The target is a transcriptional regulator from Pseudomonadota, or possibly one domain of it: MNSNIRGACLQPAGPHFQRPSGDEVREVLHLAGFTAGQASRAVGLGAQGDRTVRRWISEESAIPYACWALLCEFAGLGCIWKSD

The starting binder was an antibody Fv: VH: EVQLLESGGGLVQPGGSLRLSCAASGFTFSNFMMSWVRQAPGKGLEWVSSISKDGSFIYYADSVKGRFTISRDNSKNTLYLQMNSLRAEDTAVYYCARLLLRALVNKGEEDVWGQGTTVTVSS VL: QAVLTQPASLSASPGASASLTCTLRSGISVGRYNIYWYQQKPGSPPQYLLRYGSDSLKQQGSGVPSRFSGSKDASANAGILLISGLQSEDEADYYCMIRHGTDFVFGGGTKLTVL

Predicted starting complex, target first:
Amino acid sequence: MNSNIRGACLQPAGPHFQRPSGDEVREVLHLAGFTAGQASRAVGLGAQGDRTVRRWISEESAIPYACWALLCEFAGLGCIWKSD
Amino acid sequence: EVQLLESGGGLVQPGGSLRLSCAASGFTFSNFMMSWVRQAPGKGLEWVSSISKDGSFIYYADSVKGRFTISRDNSKNTLYLQMNSLRAEDTAVYYCARLLLRALVNKGEEDVWGQGTTVTVSS
Amino acid sequence: QAVLTQPASLSASPGASASLTCTLRSGISVGRYNIYWYQQKPGSPPQYLLRYGSDSLKQQGSGVPSRFSGSKDASANAGILLISGLQSEDEADYYCMIRHGTDFVFGGGTKLTVL
Repeated sequence: MNSNIRGACLQPAGPHFQRPSGDEVREVLHLAGFTAGQASRAVGLGAQGDRTVRRWISEESAIPYACWALLCEFAGLGCIWKSD
Repeated sequence: EVQLLESGGGLVQPGGSLRLSCAASGFTFSNFMMSWVRQAPGKGLEWVSSISKDGSFIYYADSVKGRFTISRDNSKNTLYLQMNSLRAEDTAVYYCARLLLRALVNKGEEDVWGQGTTVTVSS
Repeated sequence: QAVLTQPASLSASPGASASLTCTLRSGISVGRYNIYWYQQKPGSPPQYLLRYGSDSLKQQGSGVPSRFSGSKDASANAGILLISGLQSEDEADYYCMIRHGTDFVFGGGTKLTVL
């Protein structure tokens, strides 16, 4: 029931970044107000993109950093690719 | 018109409990994260808790963790805050809010605040 | 150190401009965050004014006059609420807010007096 988005997932690409879990991706979608289909369109995925998003959530596929960063921005978590 | 109406405030002794309610209307309640924000007399705003649209994700300020429980009933368009182990520093006006914290919002969507309900914790 | 710092008070003349600052603490960069602004008049709940992430990611609240605008000052590490053409009804408390991690953080508020 409590948030799990780790600070390590909210870092610029590089040695300090840790890939989000499927639950962290699900949480970011909720924060952005997205269904899987809406997230797919927001990050520019094509046909079957909602399946791709669900595979990120199930951890069958790793979410690309660029997609994760864009979803974080939509979710109001800020521009994670910028240094603090 | 989007409206939020809080109720359940009152006078309570330290260590007591209260349950606040927030009745929502004018929007599809189940599509939005909802929040509680409080304001002590003469002081600023302090975020208390938020709950995702389906209740899957819940967030608490450190000052209330373990004592307060946020919940919602989407069939009744109602947000709740169960406050246990109340302390003098919990004395405040408690606002129900629809805070749209995402970067992109749909046309016509914006943050909405209720009128507040007053909680006084005093011996 | 508080996450967000606002001056406690600010005074300005009718017709002038007021620049309200919301400074993020060291180690947190304003460029990364959407800055939300709220107005509160005595005896009333807060009301949403606007939010500012960038010129391409911003929103004006419904019914909020265009003389209210948001920006950022990267050198001061601050969000800015600019109110131009000040009117007596602009006298109020103003709060900034950010989402920091999963926490929601308000500034301490600025009391704007229009003299």

The site spanned two helical stretches of the target, around Arg26 to Ala32 and Glu73 to Ala75, along with the N-terminal loop and the tail ending at Asp84. The heavy chain mostly faced the helices, while the light chain reached toward the tail. Antibody residues are labelled heavy-chain or light-chain and numbered sequentially along each chain; their contact partners all belong to the target. All structures and binding effects were computed, not measured. Each mutant was built on the best design so far, called the template.

As a variant of the starting template, heavy-chain Ser52 to Asn with heavy-chain Arg102 to Met was predicted to be a far weaker binder. The serine had grazed target His30, and the arginine had rested against Ala32 and Ala75. The mutant had no reliably modelled position on the target, so its contacts could not explain the loss.

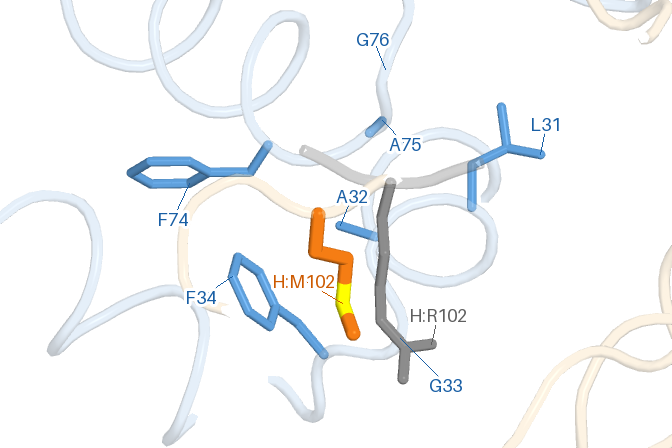
Heavy-chain Arg102 to Met, with the old side chain in gray, the new one in orange, and target residues including Ala32, Phe74 and Ala75 in blue. Dashes in these pictures mark polar contacts in a single prediction; the text follows the consensus of the predictions, so the two can differ.

When heavy-chain Arg102 to Tyr was introduced alone, predicted binding improved. The tyrosine gave up the packing on target Ala32 and Ala75 and only brushed Phe74. Elsewhere, light-chain Asn34 gained a hydrogen bond to Glu73, while heavy-chain Ala103 lost its hold on Phe74. These trades offered no clear reason for the gain. This mutant became the template.

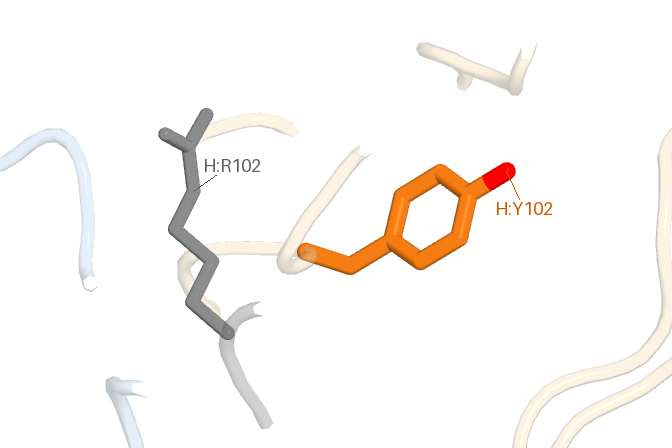
Heavy-chain Arg102 to Tyr, with the old binder laid onto the new pose and no target residue close enough to draw.

The mutant pairing heavy-chain Phe57 to Tyr with light-chain Gly31 to Ile was computed to bind far less strongly than the template. The phenylalanine had lain across target Arg26, Glu27 and His30, whereas the tyrosine kept only His30. The isoleucine sat lightly against Ser83 and Asp84, and nearby light-chain Ser29 lost its hydrogen bond to Asp84. Either change could have been responsible.

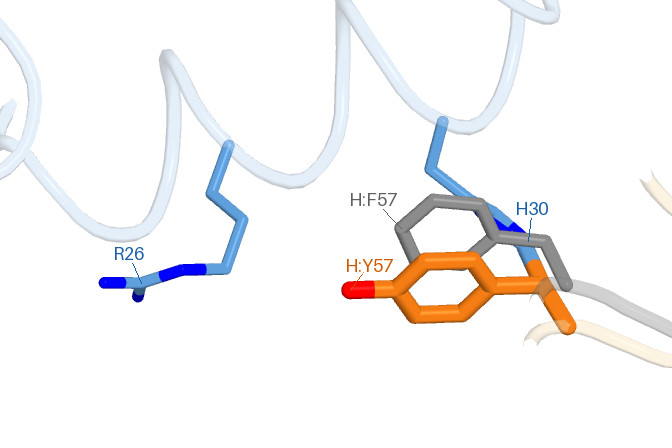
Heavy-chain Phe57 to Tyr beside target Arg26 and His30, with the old binder laid onto the new pose.

The binder was next modified through light-chain Ser29 to Arg and light-chain Arg99 to Trp, and its predicted affinity fell sharply. In the template, the serine's backbone had hydrogen-bonded to target Asp84, and the arginine to the backbone of Ala75. The bulkier replacements may have fitted poorly, but no dependable structure emerged to show it.

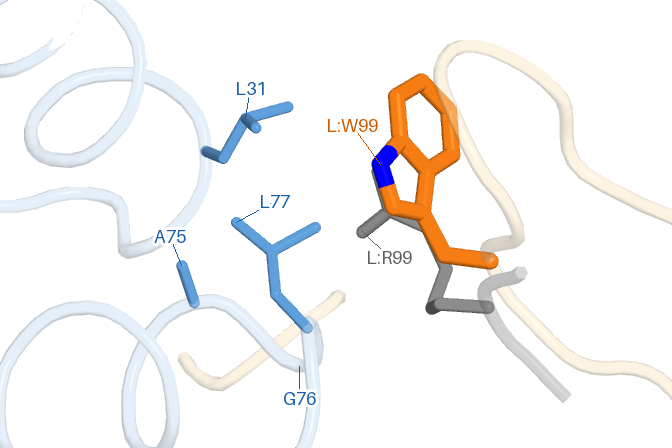
Light-chain Arg99 to Trp near target Leu31, Ala75, Gly76 and Leu77.

In the model, heavy-chain Asn106 to Lys with light-chain Gly53 to Leu appeared to leave the antibody better at binding. Heavy-chain position 106 made no lasting contact before or after. The glycine had made none either, but the leucine packed against target Glu73 and Cys79, plausibly filling empty space with nonpolar surface. Heavy-chain Ala103 regained Phe74 and light-chain Tyr33 bonded to Asp84, although light-chain Asn34 and Arg99 each lost a hydrogen bond. Neither change was tested alone, and both entered the template.

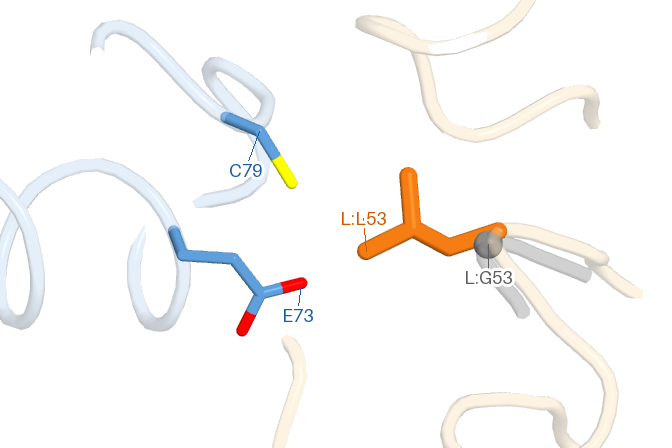
Light-chain Gly53 to Leu beside target Glu73 and Cys79.

As a variant of this template, light-chain Arg99 to Asp was a far weaker predicted binder. The arginine had lain against target Leu31 and Leu77, as its long hydrocarbon stem allows. A short, negatively charged aspartate is probably a poor partner for two leucines, though the mutant could not be placed with confidence.

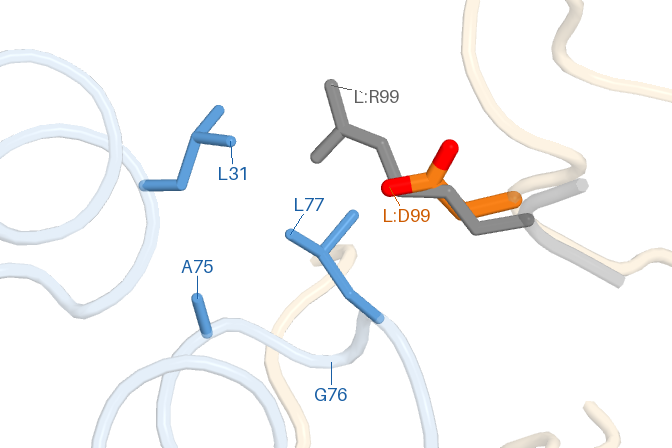
Light-chain Arg99 to Asp, laid onto the earlier design's pose, near target Leu31, Ala75, Gly76 and Leu77.

When light-chain Thr102 to Ile was introduced, modelled binding weakened. The threonine had skimmed target Asn4, Ile5 and Glu27, while the isoleucine settled against Ser3. Light-chain Tyr33 lost Asp84, and light-chain Arg99 traded Leu31 for Gly76. Those losses may have outweighed both the new packing and a restored bond from light-chain Asn34 to Glu73.

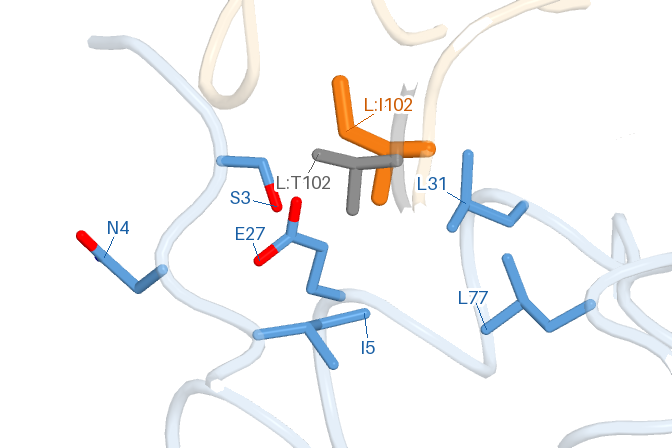
Light-chain Thr102 to Ile among target residues including Ser3, Asn4, Ile5 and Glu27.

The light-chain Arg99 to Tyr mutant was computed to bind much less strongly than the template, and it yielded no trustworthy pose. An aromatic ring might seem suited to target Leu31 and Leu77, but it lacks arginine's flexibility and positive charge, either of which may have mattered here.

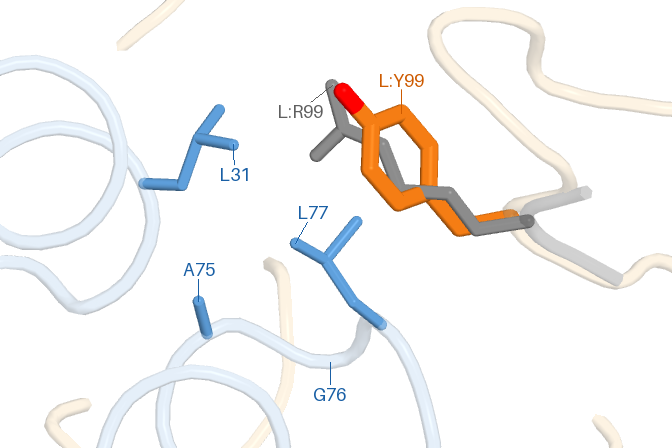
Light-chain Arg99 to Tyr, laid onto the earlier design's pose, near target Leu31, Ala75, Gly76 and Leu77.

Through heavy-chain Tyr102 to Arg and light-chain Leu57 to Ser, predicted affinity rose. The tyrosine had by then come to rest on target Ala32 and Ala75, and the restored arginine kept Ala32. The leucine had hardly reached Glu73, whereas the serine hydrogen-bonded to it, a natural role for a hydroxyl beside an acidic residue. Light-chain Arg32 also gained packing on Lys82, and light-chain Asn34 bonded to the backbone of Gly76. The credit could not be divided between the changes, and both passed into the template.

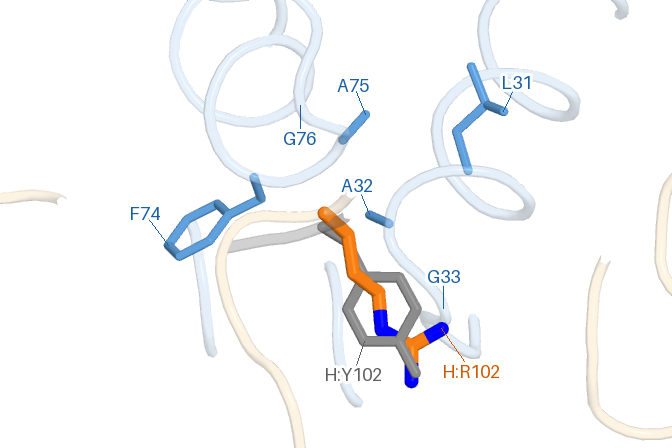
Heavy-chain Tyr102 to Arg near target residues including Ala32, Phe74 and Ala75.

In the model, light-chain Arg99 to Gln appeared to make the antibody worse at binding. The shorter, neutral glutamine touched target Gly76 in place of Leu31 and Leu77, and heavy-chain Ala103 lost its packing on Phe74. A new salt bridge from heavy-chain Arg102 to Glu73 apparently did not compensate.

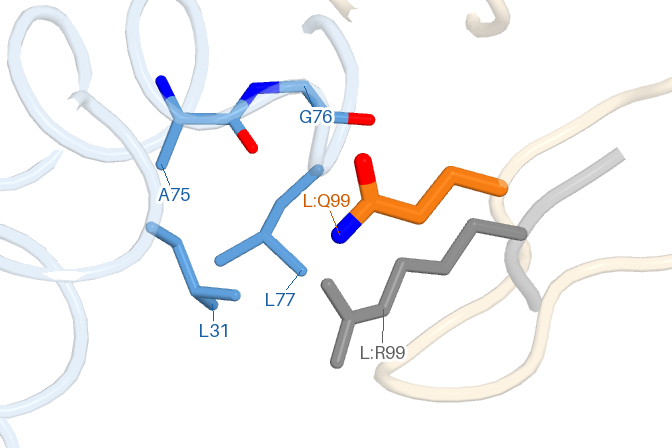
Light-chain Arg99 to Gln near target Leu31, Ala75, Gly76 and Leu77.

As a variant of the template, heavy-chain Tyr59 to Ala with heavy-chain Leu101 to Ala was predicted to be a much weaker binder. The tyrosine had packed against target Asn4 and Glu27 and hydrogen-bonded to the latter, but alanine held neither. Neighbouring heavy-chain Phe57 also let go of Arg26 and His30. The leucine had made only glancing contacts, so the missing tyrosine was the more visible loss, though the leucine may have supported its own loop.

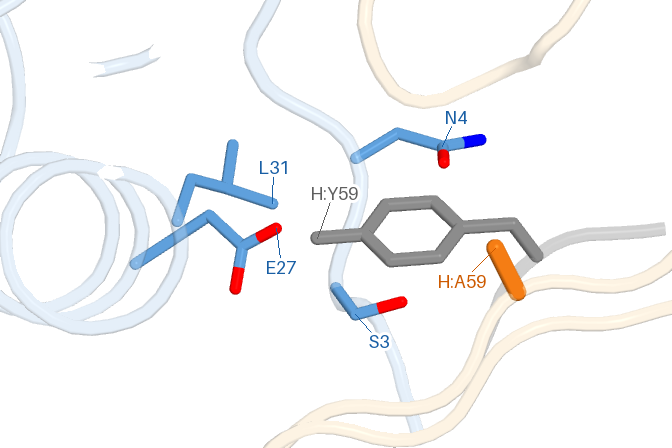
Heavy-chain Tyr59 to Ala beside target Ser3, Asn4, Glu27 and Leu31.

When heavy-chain Lys53 to Thr and light-chain Leu53 to Met were introduced, computed binding weakened greatly. The lysine had lain against target His30, which the shorter threonine scarcely reached. The methionine kept Cys79 but exchanged Glu73 for Gly78. Contacts also came and went around Asn4 and the tail, leaving no single clear cause.

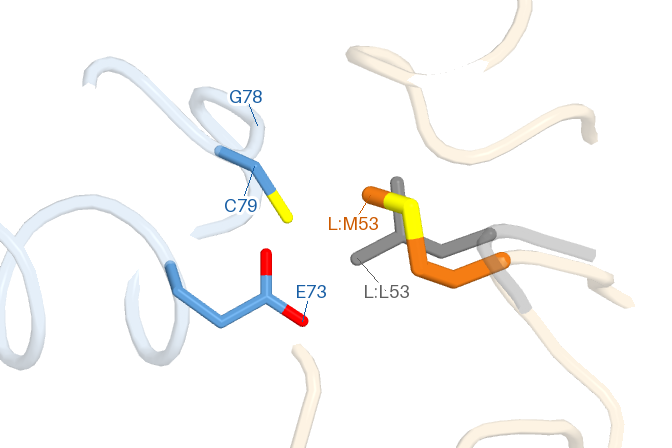
Light-chain Leu53 to Met beside target Glu73, Gly78 and Cys79.

Assessed on its own, heavy-chain Phe57 to Tyr was predicted to bind less strongly than the template. The tyrosine kept target Glu27 and His30 and added a hydrogen bond to the Glu27 backbone, but it lost Arg26. Heavy-chain Tyr59 shifted its packing from Asn4 and Glu27 to Ser3 and Leu31. Accommodating one hydroxyl may have disturbed the seating of both rings.

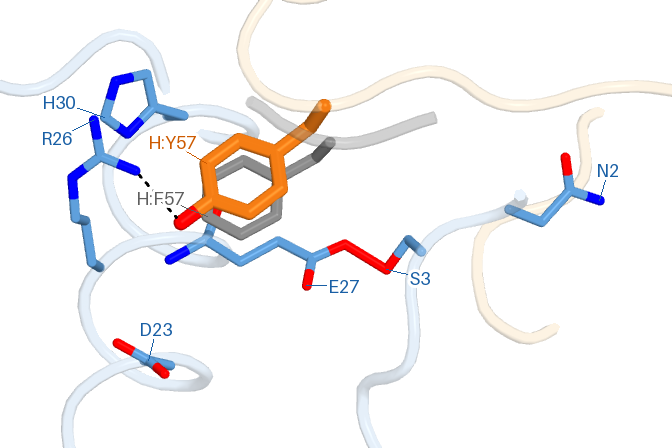
Heavy-chain Phe57 to Tyr near target residues including Arg26, Glu27 and His30.

With the binder modified through light-chain Ser29 to Tyr and light-chain Arg32 to Tyr, expected affinity fell steeply. Both original residues had held target Asp84, the arginine through a salt bridge that tyrosine cannot form. The arginine had also bonded to the backbones of Leu10, Cys79 and Lys82. Disruption of this network was a plausible cause, though the mutant gave no reliable structure to check.

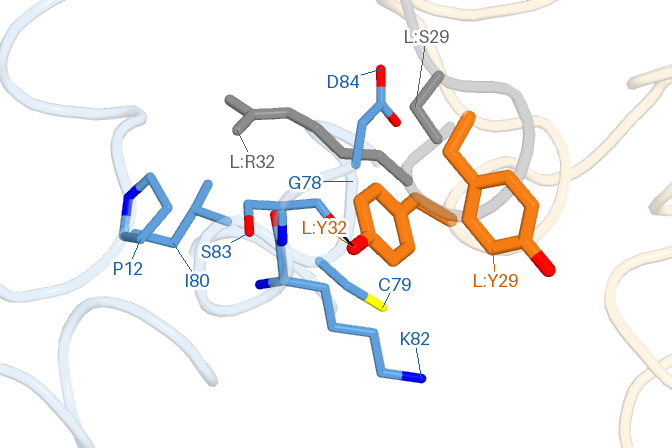
Light-chain Arg32 to Tyr and Ser29 to Tyr near target residues including Cys79, Lys82 and Asp84.

In the model, heavy-chain Met33 to Gln seemed to leave the antibody no better or worse at binding. Both side chains merely grazed target Leu31, which may be why a polar residue of similar size was tolerated. Heavy-chain Tyr59 lost its contact with Asn4. The template stayed as it was.

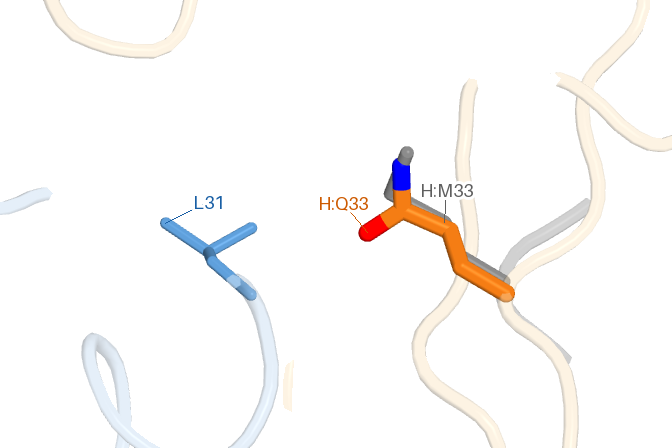
Heavy-chain Met33 to Gln beside target Leu31.

As a variant of the template, heavy-chain Phe57 to Leu was a far weaker predicted binder. Of the ring's partners, target Arg26, Glu27 and His30, the leucine retained only Glu27. Being hydrophobic was apparently not enough, and a broad, flat face probably spanned this helix better.

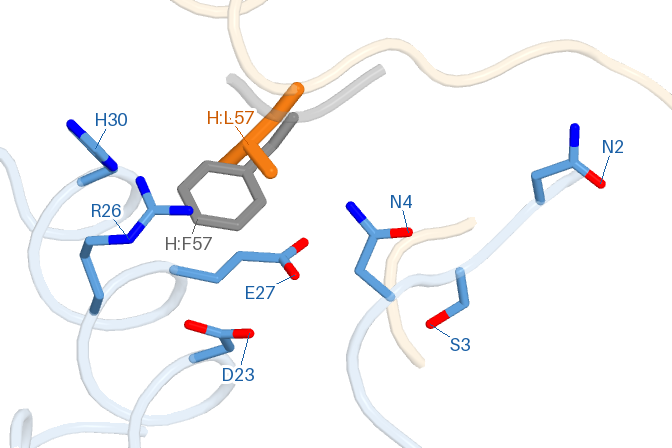
Heavy-chain Phe57 to Leu near target residues including Arg26, Glu27 and His30.

The best design overall carried heavy-chain Asn106 to Lys, light-chain Gly53 to Leu and light-chain Leu57 to Ser, with heavy-chain position 102 back at arginine. Its interface was confidently modelled, and it was predicted to bind far better than the start: VH: EVQLLESGGGLVQPGGSLRLSCAASGFTFSNFMMSWVRQAPGKGLEWVSSISKDGSFIYYADSVKGRFTISRDNSKNTLYLQMNSLRAEDTAVYYCARLLLRALVKKGEEDVWGQGTTVTVSS VL: QAVLTQPASLSASPGASASLTCTLRSGISVGRYNIYWYQQKPGSPPQYLLRYLSDSSKQQGSGVPSRFSGSKDASANAGILLISGLQSEDEADYYCMIRHGTDFVFGGGTKLTVL

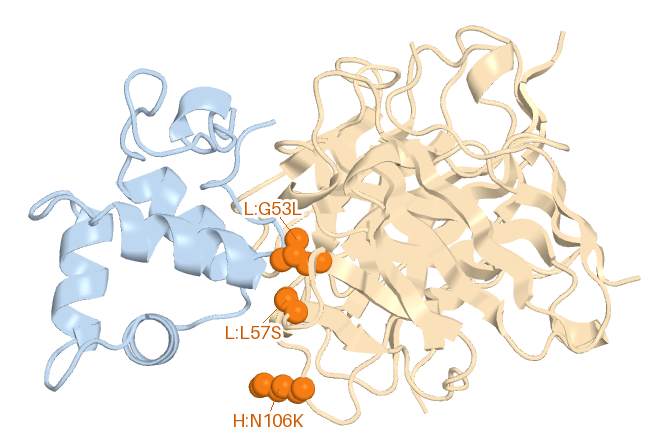
The whole final complex, with the target in pale blue, the binder in pale orange, and side chains that differ from the start as orange spheres.

Against this target, the predictions favor two aromatic residues on the helix bearing Arg26, Glu27 and His30: phenylalanine at heavy-chain 57 and a hydrogen-bonding tyrosine at heavy-chain 59. They favor a long, flexible arginine at light-chain 99, against Leu31 and Leu77. In the best design, heavy-chain Ala103 and Leu104 covered Phe74, while light-chain Ser29, Arg32 and Tyr33 held Asp84 with hydrogen bonds and a salt bridge. Near Glu73, the predictions lean toward leucine for packing at light-chain 53 and a small, polar serine at light-chain 57, though each arrived with a second change.

They disfavor tyrosine or leucine at heavy-chain 57, aspartate, glutamine or an aromatic ring at light-chain 99, and isoleucine at light-chain 102. Paired changes also argue for caution about adding bulk at light-chain 29 and 31, replacing light-chain Arg32, or shortening heavy-chain Lys53 and Tyr59. A new hydrogen bond or salt bridge did not ensure better predicted binding when established packing was lost along the way.